Tuning a nanobody against a Rhizobium CBS domain-containing protein

The target is a CBS domain-containing protein from Rhizobium, possibly just one domain of it: MDDAQKTNKPLQTVTRGTFANDVLEIMQRENVSIVVVVDTGAIIGTVTDRDIAMKCLLSGKLPGAITAFDVMTLQPDGCIGKAMRRAELHIME

The starting nanobody, numbered sequentially along its chain: EVQLVESGGGLVQAGESLRLSCAASGSLSIIVLMGWYRQPPGKQREGVAAIYFDGDTEYAESVKGRFAISKANAKNTVYLQMNSLRPEDTAVYYCKVRDLEGLYWGQGTQVTVSS

Folding the sequences together gives this model.
């Protein structure tokens, strides 16, 4: 069975104050496209490489000038689950 | 280390209900999702239901409307309410838990639905 390929790797985490360029370095080094933003023992959001790219390209801000909190997807109820499914971090195939 | 304790399986008649429980304990980090897989006799294991830490849920088409997944956050426990059971639901049911650090499986609990 190949469940390990889809969901077995540890999720990469960052804090809300982690700069987006540092998030990108983690993504590149660990070969992942999404990280989880943790604050005070809770998941508060997710950041994808697409989030960072779109925020920087559309705003003109450098990745070293914005943080994980600035680029993360706003988290109304259910939005994080959708982002995780889009990034294939889900239990159902 | 992380332990999953499954309970609630058994033998029932078609049309009846069962409630499965899976309690996660040990050195867990923040739980991201919990869910259930099943393996029918002679078939591949298939996903049944999942619930994310934020309450979002996901179901296999074959169980929508009959099964309901829920969780008790304070107890790190996931439940599967299985209503209107059919012989086709006969399987070993496995609990699956993902936290930030890893993915864990239960040993499975047998559910048998007789006609």

None of these nanobodies has been made or tested, so every structure and binding effect here is a prediction.

Round 1 puts threonine in place of Arg98 and asparagine in place of Asp99, both in the nanobody's CDR3 loop. Arg98 hydrogen-bonds to the target backbone at Thr7 and Lys9 and rests on target Leu11, which Asp99 only grazes. Computed binding goes down, and no reliable bound arrangement emerges. Threonine is probably too short to replace arginine's hydrogen bonds. The starting design remains the baseline.

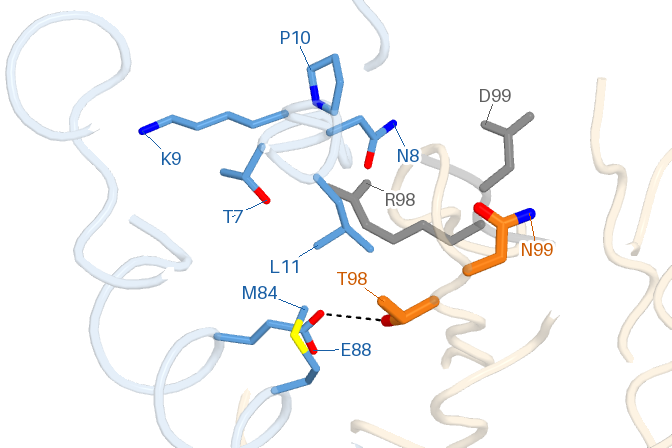
Threonine for Arg98 and asparagine for Asp99, with old side chains gray, new ones orange, and target residues including Thr7, Lys9 and Leu11 blue. In every panel, a dashed line is a polar contact in that particular model; some don't hold up in repeat predictions, and the text doesn't count them.

Round 2 tries aspartate in place of Glu101 and isoleucine in place of Leu103, also in CDR3. Glu101 brushes target Pro10, and Leu103 brushes target Thr7 and Asn8. Computed binding goes up, making this the baseline. Asp101 and Ile103 form backbone hydrogen bonds with target Lys9 and Thr7, and nanobody Val2 adds one with target Ala4. CDR3 seems to pair with the target like a neighboring strand, though neither substitution can be credited alone.

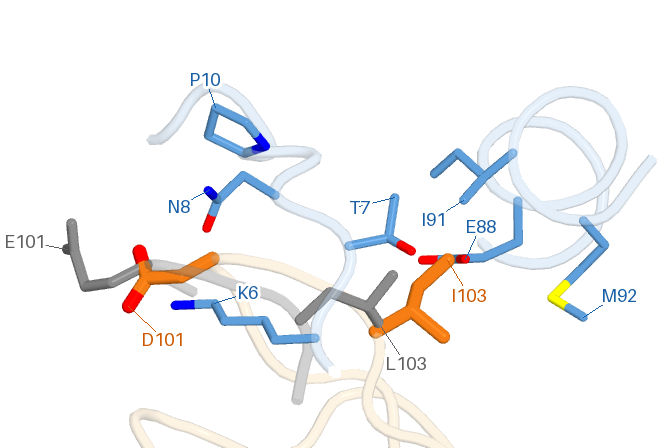
Isoleucine for Leu103 and aspartate for Glu101, beside target Thr7, Asn8 and Pro10.

Round 3 brings phenylalanine in place of Tyr52 in CDR2 and alanine in place of Gly102 in CDR3. Tyr52 lies against target Gly81 and Met84, while Gly102 skims the target from Lys6 to Lys9. The pair sends computed binding up, and both are kept. Phe52 now leans on target Arg85 and Ala102 on target Lys6, although a few contacts elsewhere disappear. Alanine may steady the paired stretch, since it is less flexible than glycine.

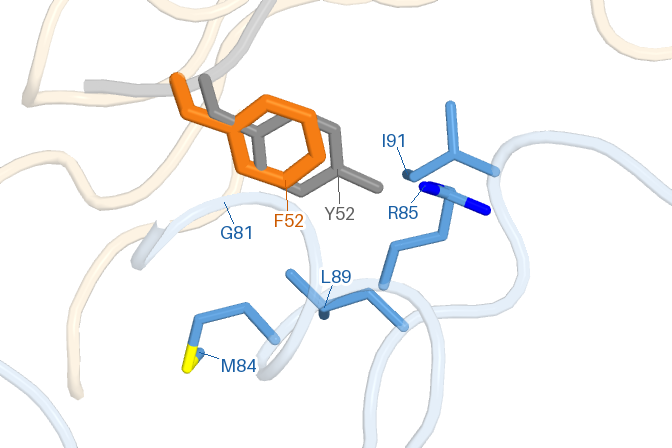
Phenylalanine for Tyr52, near target Gly81, Met84 and Arg85.

In round 4, methionine goes in place of Leu33 in CDR1 and valine in place of Tyr104 in CDR3. Leu33 has no lasting target contact, whereas Tyr104 covers target Ala4 and Lys6. Computed binding drops sharply, with no dependable placement of the nanobody. Losing the broad tyrosine side chain is a plausible cause.

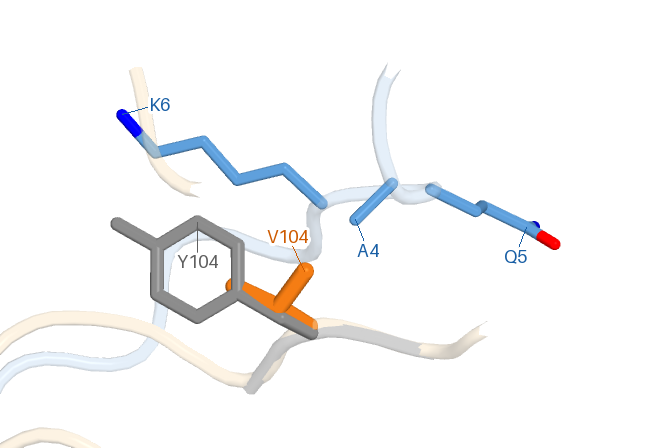
Valine for Tyr104, overlaid on the baseline pose beside target Ala4, Gln5 and Lys6.

Round 5 puts tyrosine in place of Arg98 and glycine back in place of Ala102. Arg98 hydrogen-bonds to the backbone of target Lys9 and touches target Leu11, and Ala102 meets target Lys6. Computed binding goes far down, and the complex is left uncertain. Earlier designs dock with Gly102, so suspicion falls mainly on losing the flexible, positively charged arginine.

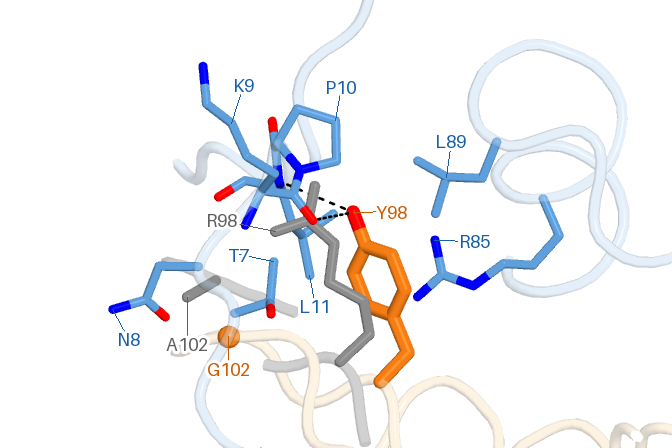
Tyrosine for Arg98 and glycine for Ala102, near target Thr7, Lys9 and Leu11.

Round 6 combines proline in place of Leu33 with tyrosine in place of Phe53. Leu33 has no steady partner, while Phe53, in CDR2, sits against target Ile43 and Ile80. The result is a large fall in computed binding, without a trustworthy pose. Proline removes a backbone hydrogen-bond donor and may distort the end of CDR1, a more drastic change than tyrosine's added hydroxyl.

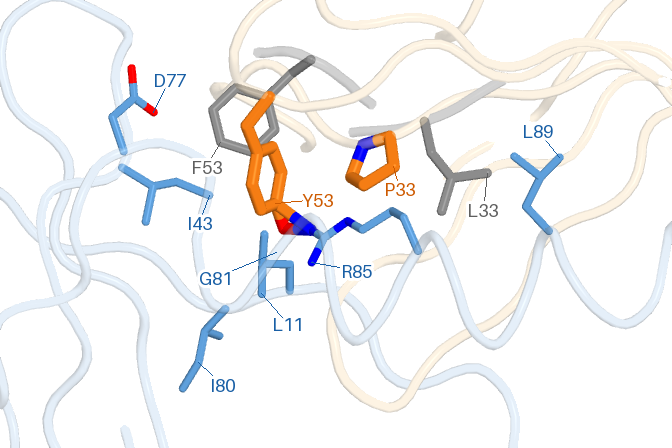
Tyrosine for Phe53 and proline for Leu33, with target Ile43, Ile80 and Arg85.

Round 7 has methionine in place of Tyr59 in CDR2 and phenylalanine in place of Leu100 in CDR3. Tyr59 makes no regular target contact. Leu100 pairs its backbone with target Leu11 and nestles among target Thr13, Val36 and Ile43. Computed binding goes down steeply, and no clear binding mode remains. A rigid aromatic ring may be too bulky for this largely aliphatic patch.

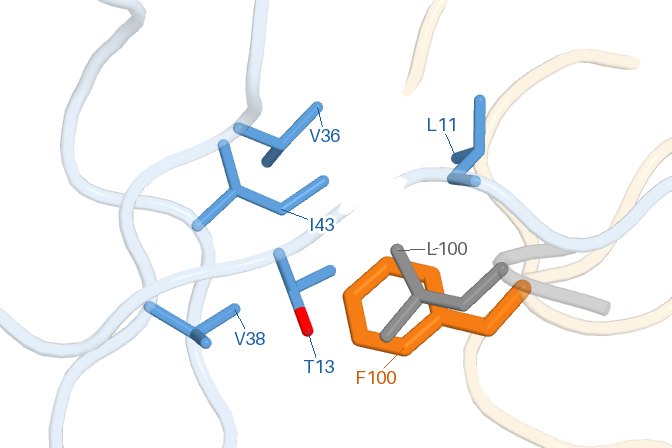
Phenylalanine for Leu100, among target Leu11, Thr13, Val36 and Ile43.

For round 8, the substitutions are glutamate in place of Ile31 in CDR1 and glutamine in place of Ile103. Ile31 just reaches target Ile43, and Ile103 shares a backbone hydrogen bond with target Thr7. Computed binding falls a long way, leaving the pose unresolved. Both changes trade a branched hydrophobic side chain for a polar one, which could unsettle either loop.

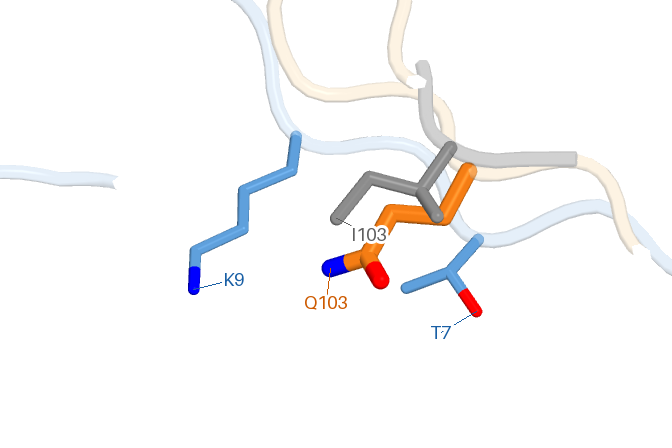
Glutamine for Ile103, overlaid on the baseline pose near target Thr7 and Lys9.

Round 9 installs arginine in place of both Leu100 and Asp101. Their backbones bond to target Leu11 and Lys9, respectively, and the leucine side chain contacts target Thr13, Val36 and Ile43. Down goes computed binding, by a wide margin and with no convincing complex. Burying a charge in leucine's greasy site is probably costly.

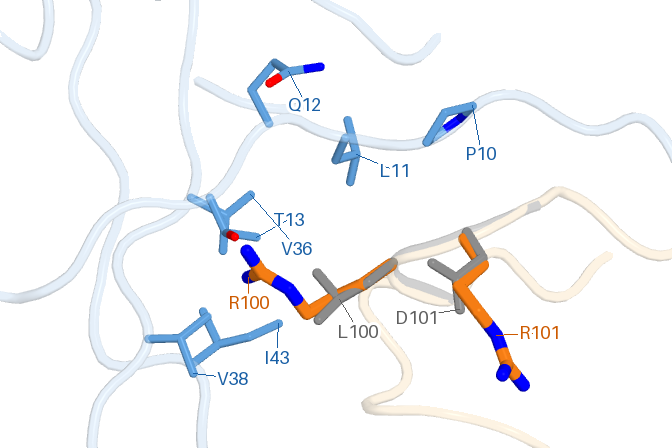
Arginines for Leu100 and Asp101, overlaid on the baseline pose near target Leu11, Thr13 and Val36.

Round 10 uses leucine in place of both Phe53 and Ile103. Phe53 touches target Ile43 and Ile80, and Ile103 pairs with target Thr7. Computed binding drops heavily. Leu103 keeps the backbone bond, but Leu53 contacts target Gly78 instead of the two isoleucines, and nanobody Leu100 loses target Thr13 and Val36. Looser hydrophobic packing across both loops may explain the fall.

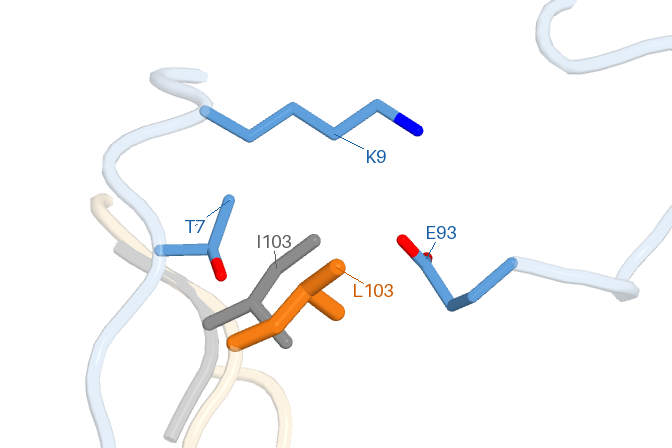
Leucine for Ile103, with target Thr7, Lys9 and Glu93.

Round 11 sets tyrosine in place of Phe53 and glutamate in place of Asp101. The old ring lies on target Ile43 and Ile80, and the aspartate's backbone bonds to target Lys9. Computed binding holds about level, and the baseline stays. Tyr53 rests on target Ile43 and hydrogen-bonds to its backbone, while Glu101 preserves the bond to target Lys9. Since tyrosine is tolerated here, proline looks the likelier cause in round 6.

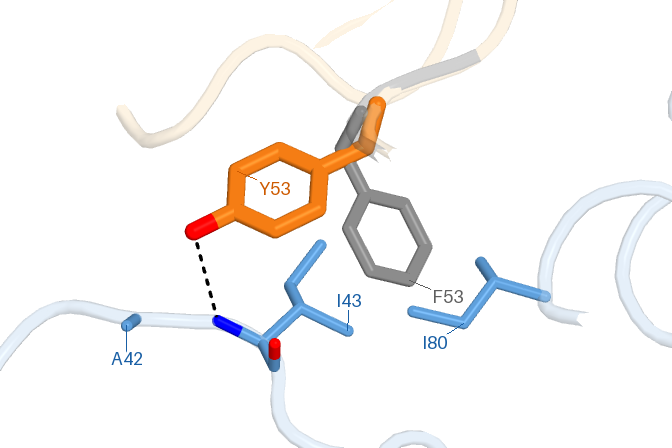
Tyrosine for Phe53, beside target Ala42, Ile43 and Ile80.

Round 12 tries glycine in place of Tyr59, which has no persistent target contact, and aspartate in place of Tyr104, which lies over target Ala4 and Lys6. Computed binding goes down markedly, and the nanobody cannot be placed with confidence. Aspartate is unlikely to cover the same surface as a ring, and glycine may also loosen the nanobody's fold.

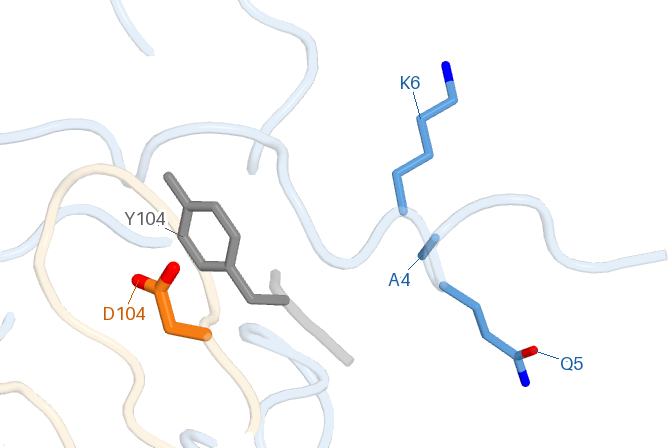
Aspartate for Tyr104, next to target Ala4, Gln5 and Lys6.

In round 13, valine stands in place of Ile30 and glutamate in place of Tyr104. Ile30, in CDR1, contacts target Gly41, Ala42 and Ile43, and Tyr104 contacts target Ala4 and Lys6. A large drop in computed binding follows, with no settled pose. The shorter valine may contribute, but replacing Tyr104 is the common thread with rounds 4 and 12.

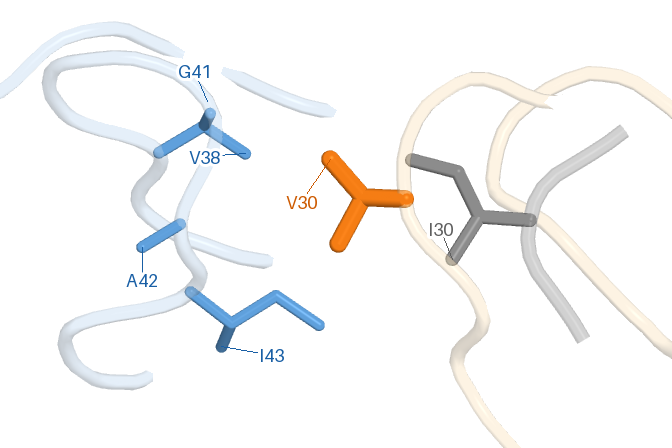
Valine for Ile30, near target Gly41, Ala42 and Ile43.

Round 14 puts valine in place of Ile103, the backbone partner of target Thr7, and phenylalanine in place of Tyr104, the neighbor of target Ala4 and Lys6. Computed binding goes down, and the pose shifts. Val103 touches target Thr7 without the backbone bond, Phe104 finds no steady contact, and nanobody Val2 and Leu4 let go of target Ala4. Tyrosine's hydroxyl, isoleucine's extra carbon, or both may help align the chains.

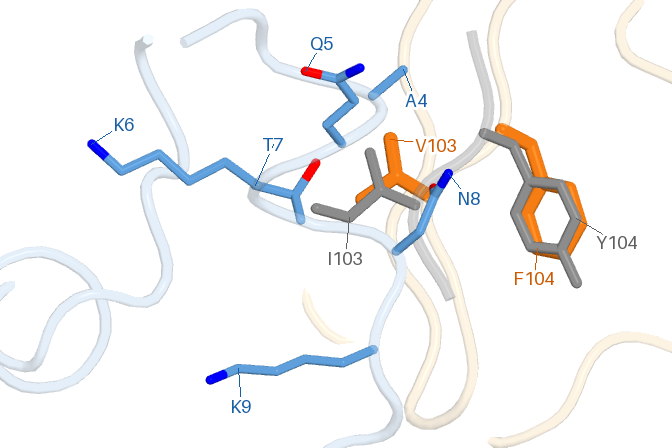
Valine for Ile103 and phenylalanine for Tyr104, along target Ala4 through Lys9.

Round 15 introduces valine in place of Phe53 and proline in place of Asp56, both in CDR2. Phe53 spans target Ile43 and Ile80, while Asp56 grazes target Cys79. With these, computed binding goes up, and both enter the baseline. Val53 keeps contact with target Ile80, and Pro56 lightly meets target Arg85. Nanobody Phe52 gains target Glu88 and Leu89, and nanobody Asp54 bonds to the backbone of target Cys79, although nanobody Glu58 loses its salt bridge to target Arg85. The pair may reshape the loop so that its other residues fit more closely.

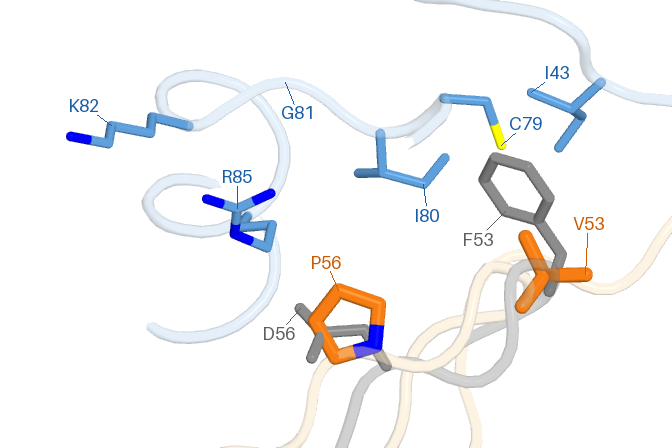
Valine for Phe53 and proline for Asp56, with target Cys79, Ile80 and Arg85.

Round 16 pairs tyrosine in place of Phe52 with arginine in place of Leu100. Phe52 now presses against target Ile80, Arg85, Glu88 and Leu89, and Leu100 against target Leu11, Thr13, Val36 and Ile43. Computed binding plunges, and no credible arrangement appears. Earlier designs dock with Tyr52, so a charge in the leucine site is the stronger suspect, as in round 9.

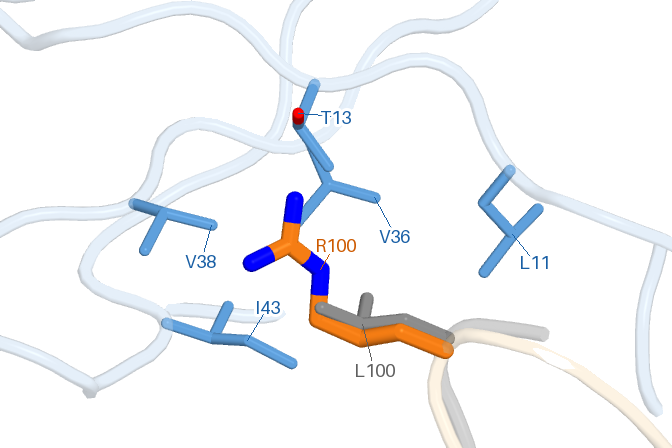
Arginine for Leu100, overlaid on the baseline pose among target Leu11, Val36 and Ile43.

Round 17 puts leucine in place of Ile31 and tryptophan in place of Asp54. Ile31 skims target Ile43, while Asp54, in CDR2, hydrogen-bonds to the backbone of target Cys79 and Ile80. Computed binding goes far down. Leu31 keeps the same faint contact, but Trp54 lies on target Ile43 and Gln75 without those hydrogen bonds, and nanobody Phe52 loses target Ile80. The target loop probably suits a small hydrogen-bond acceptor better than a bulky ring.

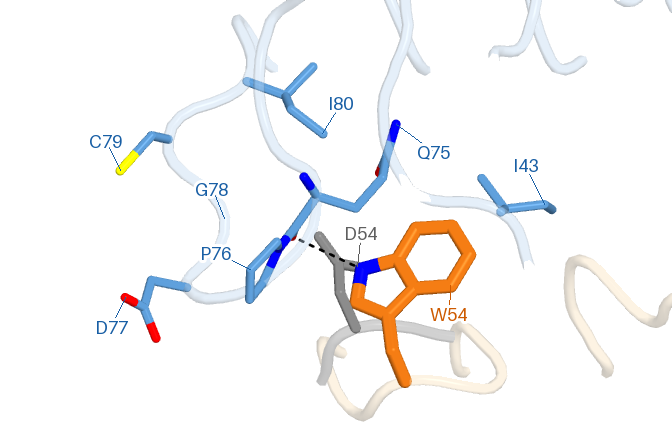
Tryptophan for Asp54, near target Ile43, Gln75, Cys79 and Ile80.

The best design overall comes from round 15 and carries Phe52, Val53, Pro56, Asp101, Ala102 and Ile103. Its computed binding is far above that of the start, and its interface is predicted with moderate confidence.

Its sequence is: EVQLVESGGGLVQAGESLRLSCAASGSLSIIVLMGWYRQPPGKQREGVAAIFVDGPTEYAESVKGRFAISKANAKNTVYLQMNSLRPEDTAVYYCKVRDLDAIYWGQGTQVTVSS

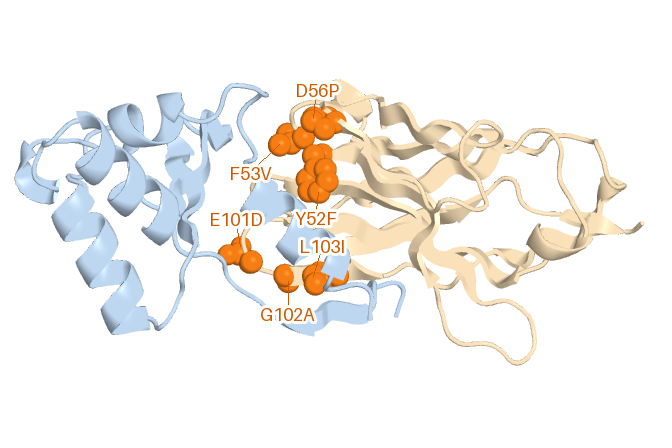
The whole final complex, with the target pale blue, the nanobody pale orange, and side chains that differ from the start as orange spheres.

The predictions favor a binder that pairs backbone to backbone with the target's N-terminal stretch. Nanobody Leu100, Asp101, Ile103, Trp105 and Val2 bond to target Leu11, Lys9, Thr7, Gln5 and Ala4, respectively. Along CDR3, the preferred side chains are arginine at 98, reaching the backbone of target Lys9 and forming a salt bridge with target Glu88, and leucine at 100, filling the patch around target Val36 and Ile43. An acidic residue at 101, alanine at 102, isoleucine at 103 and tyrosine at 104 complete the run.

Elsewhere, the models favor nanobody Ile30 against target Gly41 to Ile43, a phenylalanine at 52 between target Ile80 and the helix bearing Arg85, and a small acceptor, aspartate, at 54 for the backbone of target Cys79 and Ile80. Nanobody position 53 accepts an aromatic ring but does best as valine alongside proline at 56.

Because the substitutions come in pairs, individual preferences remain inferences. With that caveat, the predictions argue against a binder that gives up Arg98 or Tyr104, puts a charge or an aromatic ring at 100, adds bulk at 54, carries proline at 33, or makes 31 and 103 polar together.